An antibody Fv against fly Pdzd8

The target is a stretch of PDZ domain-containing protein 8 (Pdzd8) from Drosophila melanogaster. Its site centres on a helix bearing polar, hydrophobic and basic side chains, bordered by strands, loops and another helix.

Target sequence: HQESLRRASALVSLNFVMQFLFHEFKNSNRVRKWFYRKLSIELDELISKTTTGKLLDKLTIKELELGDQFPDVKSLSVHNVELDKDEQRIENLDLLLDINYVGNFTTSIDADMVLGKKGSITLRVKQLSGMARLQFTRKPYTHWSISFLGDPELILDIESKYQGRQMQSNITNLISNQIRKAVRRKHTLPNYKLRYKP

Starting Fv: VH: QVQLVQSGAEVKKPGASVKVSCKASGGTFSNYAIHWVRQAPGQGLEWIGYIIPFFGITEYNQKFKNRVTMTRDTSTSTAYMELSRLRSEDTAVYYCARGSYTSSGYEYFDYWGQGTTLTVSS VL: DIQMTQSPSSLSASVGDRVTITCKASQSVRYSGDSYMNWYQQKPGKAPKLLIYYASSLQSGVPSRFSGSGSGTDFTLTISPVQAEDFATYYCQQSYSDPYTFGAGTKLELK

The two are predicted to dock like this:
């Protein structure tokens, strides 16, 4: 019980620092370009892996807003630590984080389709919650990766348009389901993304 | 009032192809996924895949992905499933079904076609 | 692939009986508090008909004598009281992940 109270106090401090840094840096060009690049990679993979990609000429990210909050960390624990032979530096570090995100990350994507057709989607993340694994490793090179241990709770607001007109709700619901399936396939264990060393 | 009407029975030899149609009426066609499910004689149900007519998005059960092609014609509100390199094991009734999605992304098949009997015999 | 195991494969009942059919998924089909499980009824020579979605939600036009329960991996369809028109084969189906899969079916026969 005393240990849980100390962990709760440390988490409050952690969350305060993270929220401060988020608000200080969310509008920086470097941070925004990093998120833009990561989203572009995901969109390119979506085009290459689906039959829908055959109908698309170009996807353009028209809006990328990081939202008004950093994810709240409800718990943090060290799952695994491995040190080098001299015990001087970390070779592997696994962290488990219970996160709750309600920061309204928003992106708008325009699609240029074949035959001159136009589509657009605006996506806002209302909630992303789950147990995440954050890994650091030096092999084969130094990088971080993040993945969810199980299917995260993901609540999205989606608006979609075709030729300038709002699409019906069943299509929007279908798009939401495809996004949830993609998150489950690519960002839930055993899946993770490699990150380049700064 | 939603109805799905499928094309008639087919008899094919091994190695041939079949194309089954599914015409929707009484509702919006483009906005709903059209799934294909088959049932071999005396057996249970097996999911083949779906097409989303508005986008042309398809997903196939890995068992069939090298032999199945799903297409649609939105002007006639018709979905098609083509199965190639037929075998005797492909003898079954083939159903189309409309997939409805809830706002939470849950899918269920609310309307089904009457079925198309395919017989593959040597 | 998620394997759906139904039991029993068949059962006999009289009109007025209470029958219970079970379905077990090889992994959880629960997402965001909801279980992605459907139940269908199929009579000979006919297409399947949706009875239950979301594990427990009754489709419009389906009599209240049908009920579904369960969550995660273990699901139950209950028919009480059984009527003459209920003698059919019943299938569970998960809509959690591709490929969608069905149970092998449970045939309900007149005793």
């Amino acid at each position: 019980h005393q240990e849980s109270l100390r962990r709760a106090s440390a988490l409050v401090s952690l969350n305060f620092v993270m929220q401060f840094l988020f608000h200080e840096f969310k509008n920086s060009n470097r941070v925004r370009k990093w998120f833009y690049r990561k989203l572009s990679i995901e969109l390119d993979e979506l085009i290459s892996k689906t039959t829908t990609g055959k109908l698309l000429d170009k996807l353009t990210i028209k809006e990328l807003e990081l939202g008004d909050q950093f994810p709240d960390v409800k718990s943090l624990s060290v799952h695994n630590v491995e040190l080098d032979k001299d015990e001087q530096r970390i070779e592997n570090l696994d962290l488990l984080l219970d996160i709750n995100y309600v920061g309204n990350f928003t992106t708008s994507i325009d699609a240029d389709m074949v035959l001159g057709k136009k589509g657009s989607i605006t996506l806002r993340v209302k909630q992303l919650s789950g147990m995440a694994r954050l890994q650091f490793t030096r092999k084969p090179y130094t990088h971080w990766s993040i993945s969810f241990l199980g299917d995260p709770e993901l609540i999205l607001d989606i608006e979609s348009k075709y030729q300038g007109r709002q699409m019906q709700s069943n299509i929007t619901n279908l798009i939401s389901n495809q996004i949830r399936k993609a998150v489950r396939r690519k960002h839930t264990l055993p899946n993770y993304k490699l990150r380049y060393k700064p | 009032q939603v109805q799905l009407v499928q094309s008639g029975a087919e008899v094919k030899k091994p190695g041939a192809s079949v194309k089954v149609s599914c015409k929707a009426s009484g509702g919006t066609f483009s906005n709903y996924a059209i799934h294909w499910v088959r049932q071999a004689p005396g057996q249970g149900l097996e999911w083949i895949g779906y097409i989303i007519p508005f986008f042309g998005i398809t997903e196939y059960n890995q068992k069939f992905k090298n032999r199945v092609t799903m297409t649609r014609d939105t002007s006639t509100s018709t979905a098609y499933m083509e199965l190639s390199r037929l075998r005797s094991e492909d003898t079954a009734v083939y159903y189309c079904a409309r997939g409805s999605y809830t706002s939470s992304g849950y899918e269920y098949f609310d309307y089904w076609g009457q079925g198309t009997t395919l017989t593959v015999s040597s | 692939d998620i394997q759906m195991t139904q039991s029993p494969s068949s059962l006999s009942a009289s009109v007025g009986d209470r029958v219970t059919i079970t379905c077990k998924a090889s992994q959880s089909v629960r997402y965001s508090g909801d279980s992605y499980m459907n139940w269908y009824q199929q009579k000979p020579g006919k297409a399947p008909k949706l009875l239950i979605y979301y594990a427990s939600s009754l489709q419009s036009g389906v009599p209240s004598r049908f009920s579904g329960s369960g969550s995660g991996t273990d699901f139950t369809l209950t028919i009480s009281p059984v009527q003459a028109e209920d003698f059919a084969t019943y299938y569970c189906q998960q809509s959690y992940s591709d490929p969608y899969t069905f149970g092998a079916g449970t045939k309900l026969e007149l005793k």

All structures and binding effects here are computed predictions, not measurements. Numbering is sequential along each chain; binder residues are marked VH or VL, and unmarked ones are the target's.

The first round changes VH Ser103 to Leu in CDR-H3. The starting Fv has no reliable pose, so there are no contacts to assign. The mutant scores just as poorly and is dropped.

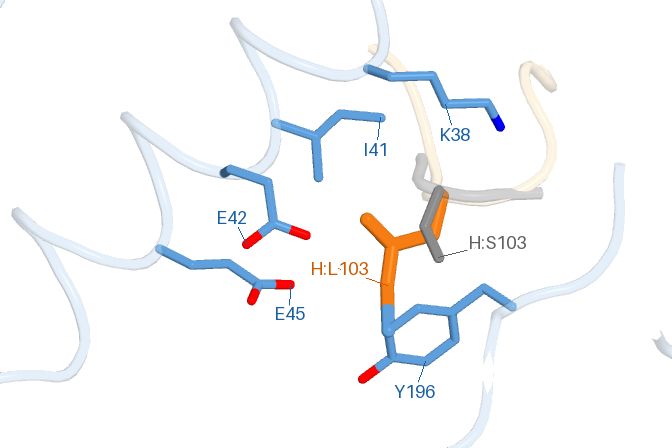
VH Ser103 to Leu, old side chain gray and new orange, with target Lys38, Ile41 and Glu42 in blue. Here and below, any dashes link polar atoms that lie close in one sampled model; the text follows the consensus of the predictions, so the two can differ.

Round two pairs VH Phe54 to Ile with VH Thr58 to Pro in CDR-H2. It scores no higher than the start, and its placement remains uncertain.

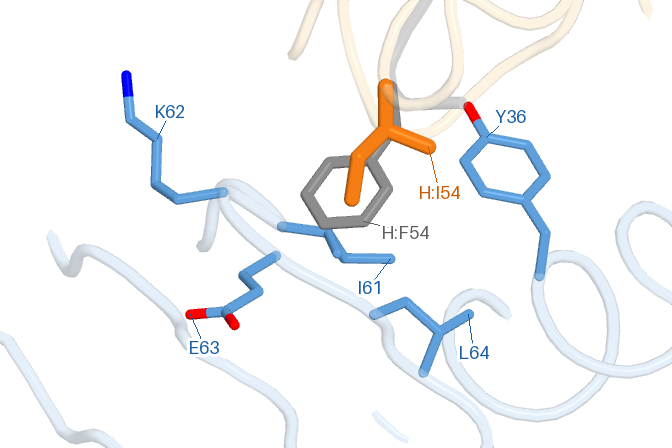
VH Phe54 to Ile, with target Tyr36, Ile61 and Leu64.

Round three combines VH Phe54 to Leu, VL Arg30 to Ser in CDR-L1 and VL Tyr54 to Ala in CDR-L2. The result is equally poor, again without a settled pose, so the start remains the current lead.

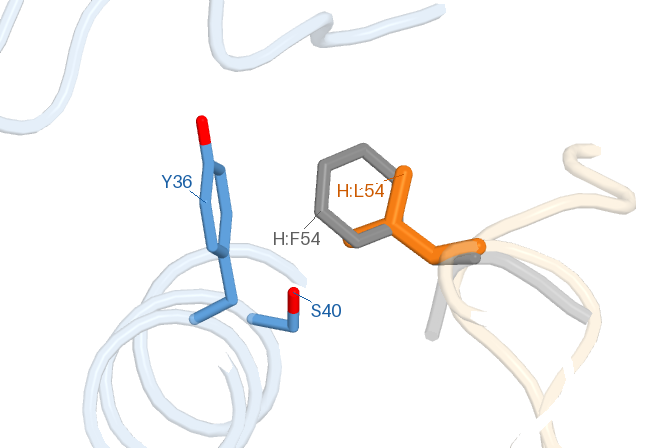
VH Phe54 to Leu, with target Tyr36 and Ser40.

Round four removes a hydroxyl from CDR-L1 with VL Tyr31 to Phe. This is predicted to improve binding greatly and becomes the current lead. The Fv now docks convincingly, with the ring against Pro152, Leu154, Arg180, Val183 and Arg184. Those nonpolar residues and arginine stems probably suit a bare ring better than a hydroxyl that must shed its water.

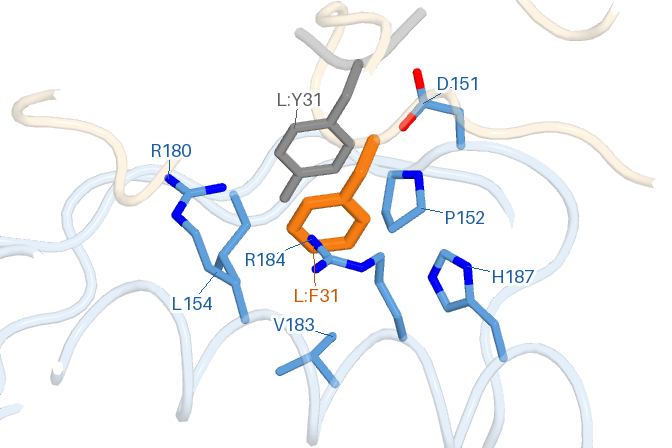
VL Tyr31 to Phe, with target Pro152, Leu154, Arg180, Val183 and Arg184.

Round five brings VH Thr102 to His, VH Ser103 to Asn and, in CDR-L3, VL Asp98 to Glu. The threonine's backbone hydrogen-bonds to Asn173, which the serine grazes, and the aspartate forms a salt bridge with Lys181. The set is predicted to weaken binding and is discarded. The salt bridge survives, but the backbone bond goes, as do CDR-H2 contacts with Thr51, Ile171 and Gln178. The larger side chains may shift the Fv, though none can be blamed individually.

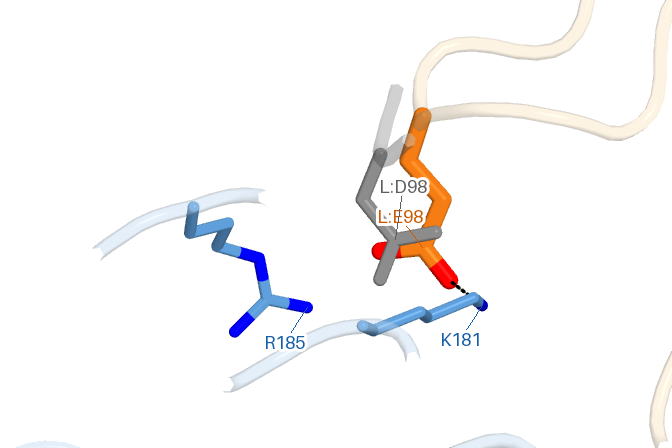
VL Asp98 to Glu, with target Lys181 and Arg185.

Round six makes VH Phe54 to Ile and VH Ile57 to Val in CDR-H2. The phenylalanine rests on Tyr162 and Ile171, the original isoleucine on Thr52 and Leu55. The pair is predicted to be harmless but is not kept. Both smaller residues lose contact while VH Phe55 picks up Tyr162, perhaps compensating.

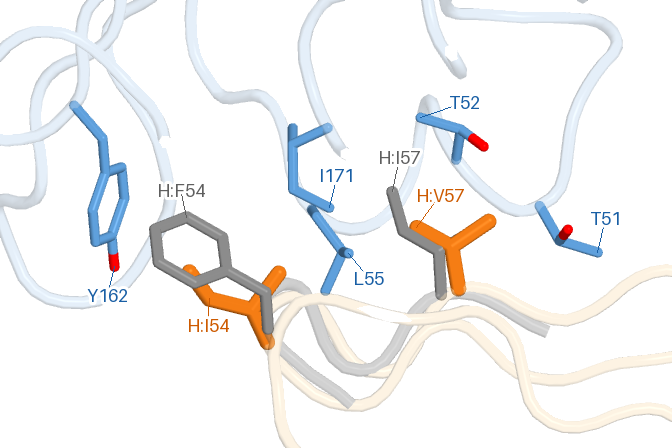
VH Ile57 to Val and VH Phe54 to Ile, with target Thr52, Leu55, Tyr162 and Ile171.

Round seven couples VH Phe54 to Ile with VH Ala33 to Val, at a CDR-H1 position lacking any consistent contact. It scores slightly above the current lead, and both mutations carry forward. VH Val33 reaches Leu174, while VH Ile54 gives up Ile171 and shares Tyr162 with VH Phe55. Covering the leucine is a plausible source of the gain, although the valine is never tested alone.

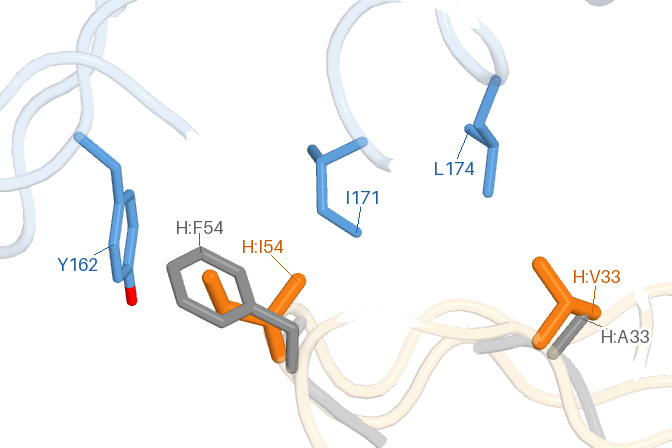
VH Phe54 to Ile and VH Ala33 to Val, with target Tyr162, Ile171 and Leu174.

Round eight tries VH Ile57 to Phe, against Thr52 and Leu55, and VH Thr102 to Asp, where the backbone bonds to Asn173. The score hardly moves, and neither is adopted. Both new residues keep the old partners, suggesting room for a ring and a backbone bond that does not require threonine.

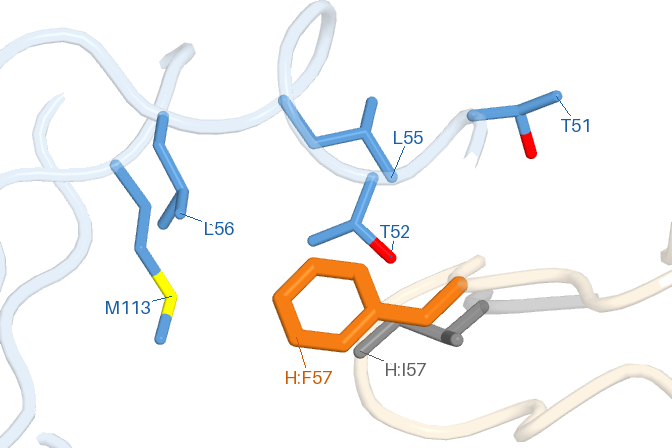
VH Ile57 to Phe, with target Thr52, Leu55, Leu56 and Met113.

Round nine combines VH Asn31 to Ser in CDR-H1 with VH Ser103 to His and VH Gly105 to Ser in CDR-H3. The asparagine lies against Gln168 and bonds through its backbone to Asn170, the serine brushes Asn173, and the glycine's backbone bonds to Asn177. This variant scores far below the current lead and is rejected. No dependable pose remains, possibly because CDR-H3 cannot take extra bulk or needs glycine's flexibility.

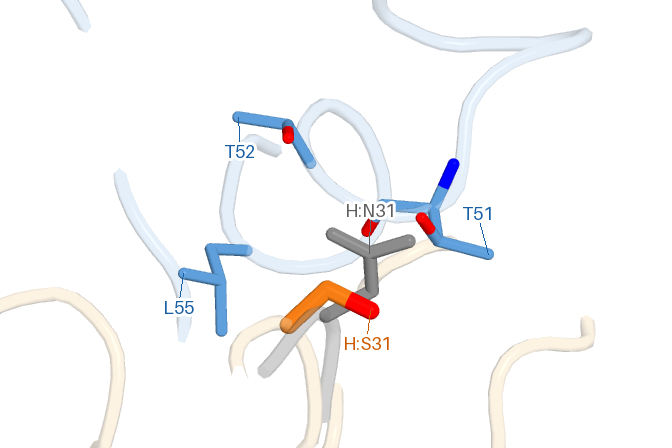
VH Asn31 to Ser, with target Thr51, Thr52 and Leu55.

Round ten makes VH Asn31 to Ser alone, beside Gln168 and Asn170. It is predicted to be harmless, and the current lead stands. Serine preserves both contacts and adds a hydrogen bond to Gln168, so the preceding collapse probably involves one or both CDR-H3 mutations.

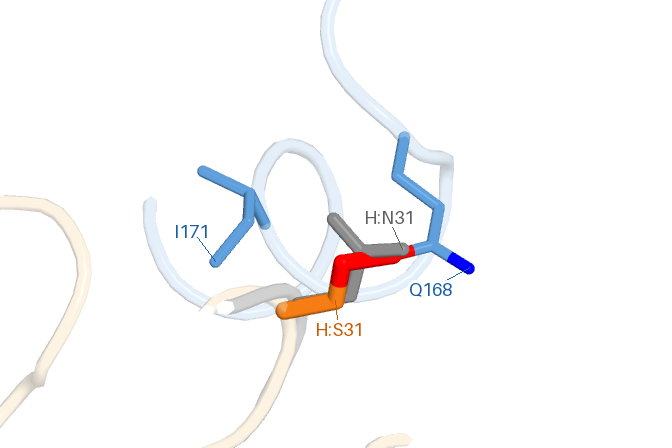
VH Asn31 to Ser, with target Gln168 and Ile171.

Round eleven joins VH Asn31 to Ser with VH Gly27 to Tyr and VH Ser30 to Thr in the same loop. The glycine has no stable partner, and VH Ser30 only skims Ile171. The trio scores about level and is left behind. The tyrosine finds no partner and the threonine still only skims, so both positions seem peripheral.

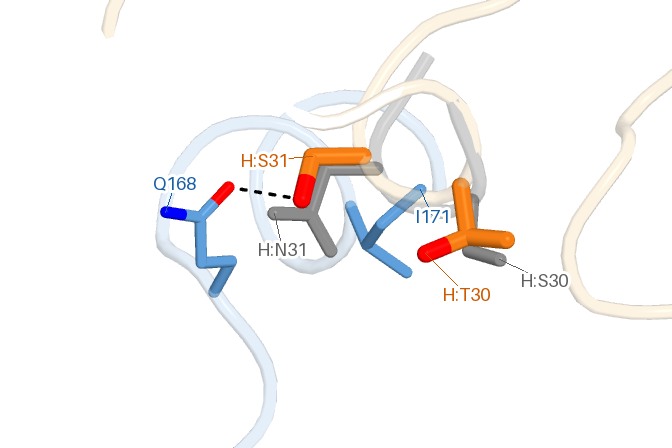
VH Asn31 to Ser and VH Ser30 to Thr, with target Gln168 and Ile171.

Round twelve pairs VH Ile57 to Phe, on Thr52 and Leu55, with VL Ser97 to Asp, at a CDR-L3 position making no lasting contact. The pair is slightly superior by the score and becomes the current lead. The ring keeps both partners, while VL Asp97 and VL Asp98 each gain a salt bridge to Arg185. Since the ring brought no net gain in round eight, charge pairing is the likelier cause, though neither mutation is isolated.

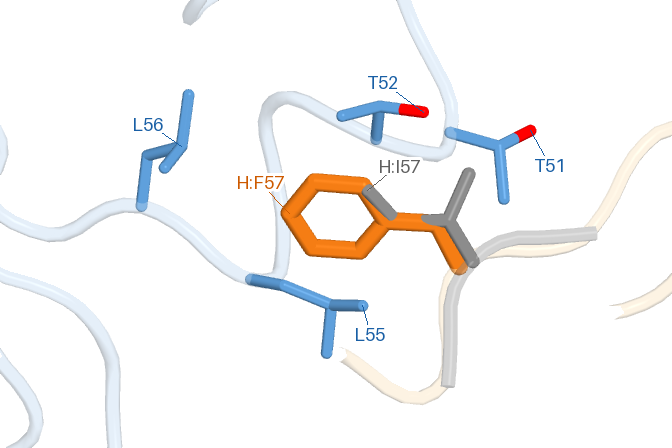
VH Ile57 to Phe, with target Thr51, Thr52, Leu55 and Leu56.

Round thirteen changes VH Phe55 to Ile, replacing a CDR-H2 ring that touches Met113, Tyr162, Met167 and Ile171. Predicted binding is about unchanged, and phenylalanine stays. Isoleucine retains only Tyr162, but new contacts elsewhere with Asn170 and Leu174 may offset the loss.

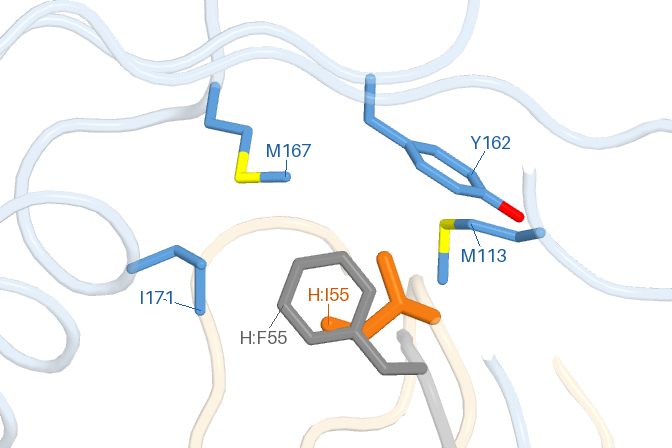
VH Phe55 to Ile, with target Met113, Tyr162, Met167 and Ile171.

Round fourteen changes VL Tyr100 to Asn in CDR-L3, where the tyrosine leans on Lys181 and hydrogen-bonds to it. The mutation is predicted to be slightly helpful and is kept. The asparagine has no regular target contact, so local interactions do not explain the gain. The Fv may settle differently, as VH Asn31 engages Asn170 more fully and VH Phe57 reaches Met113.

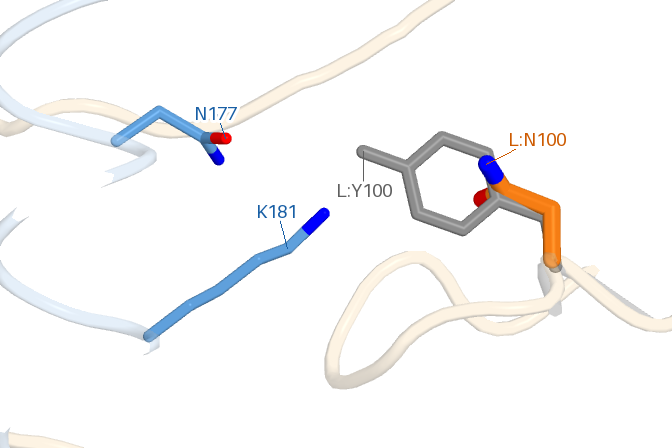
VL Tyr100 to Asn, with target Asn177 and Lys181.

This last design is the best overall, scoring far above the start with a confidently predicted interface. Its changed residues are VH Val33, VH Ile54, VH Phe57, VL Phe31, VL Asp97 and VL Asn100.

Final Fv: VH: QVQLVQSGAEVKKPGASVKVSCKASGGTFSNYVIHWVRQAPGQGLEWIGYIIPIFGFTEYNQKFKNRVTMTRDTSTSTAYMELSRLRSEDTAVYYCARGSYTSSGYEYFDYWGQGTTLTVSS VL: DIQMTQSPSSLSASVGDRVTITCKASQSVRFSGDSYMNWYQQKPGKAPKLLIYYASSLQSGVPSRFSGSGSGTDFTLTISPVQAEDFATYYCQQSYDDPNTFGAGTKLELK

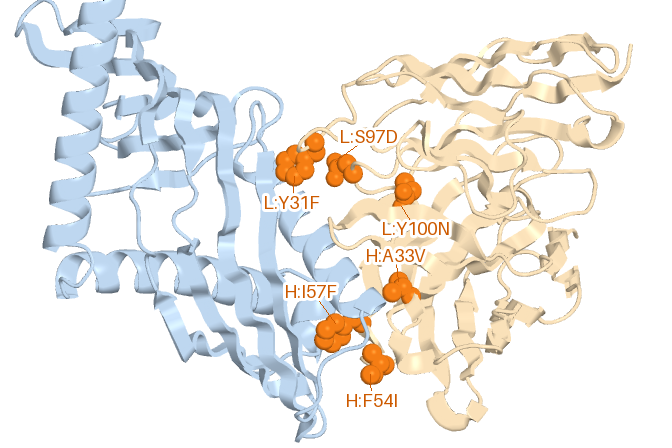
The final complex, target pale blue and binder pale orange, with side chains that differ from the start as orange spheres.

Above all, the predictions favor phenylalanine over tyrosine at VL 31, among Pro152, Leu154, Arg180 and Arg184. They also favor complementary charge, with aspartates at VL 97 and 98 facing the basic patch of Lys181 and Arg185, while VL Arg30 pairs with Asp151. The heavy chain supplies hydrophobic cover: aliphatic residues at VH 33 and 52 over Leu174, and aliphatic or aromatic ones at VH 54, 55 and 57 across the surface spanning Tyr162, Met113 and Leu55.

CDR-H3 holds Asn170, Asn173, Asn177 and Arg180 largely through its backbone, with VH Tyr101 lying along the helix. The predictions favor leaving VH Ser103 and VH Gly105 small and avoiding several enlargements in that loop at once, although this caution rests on combined mutations.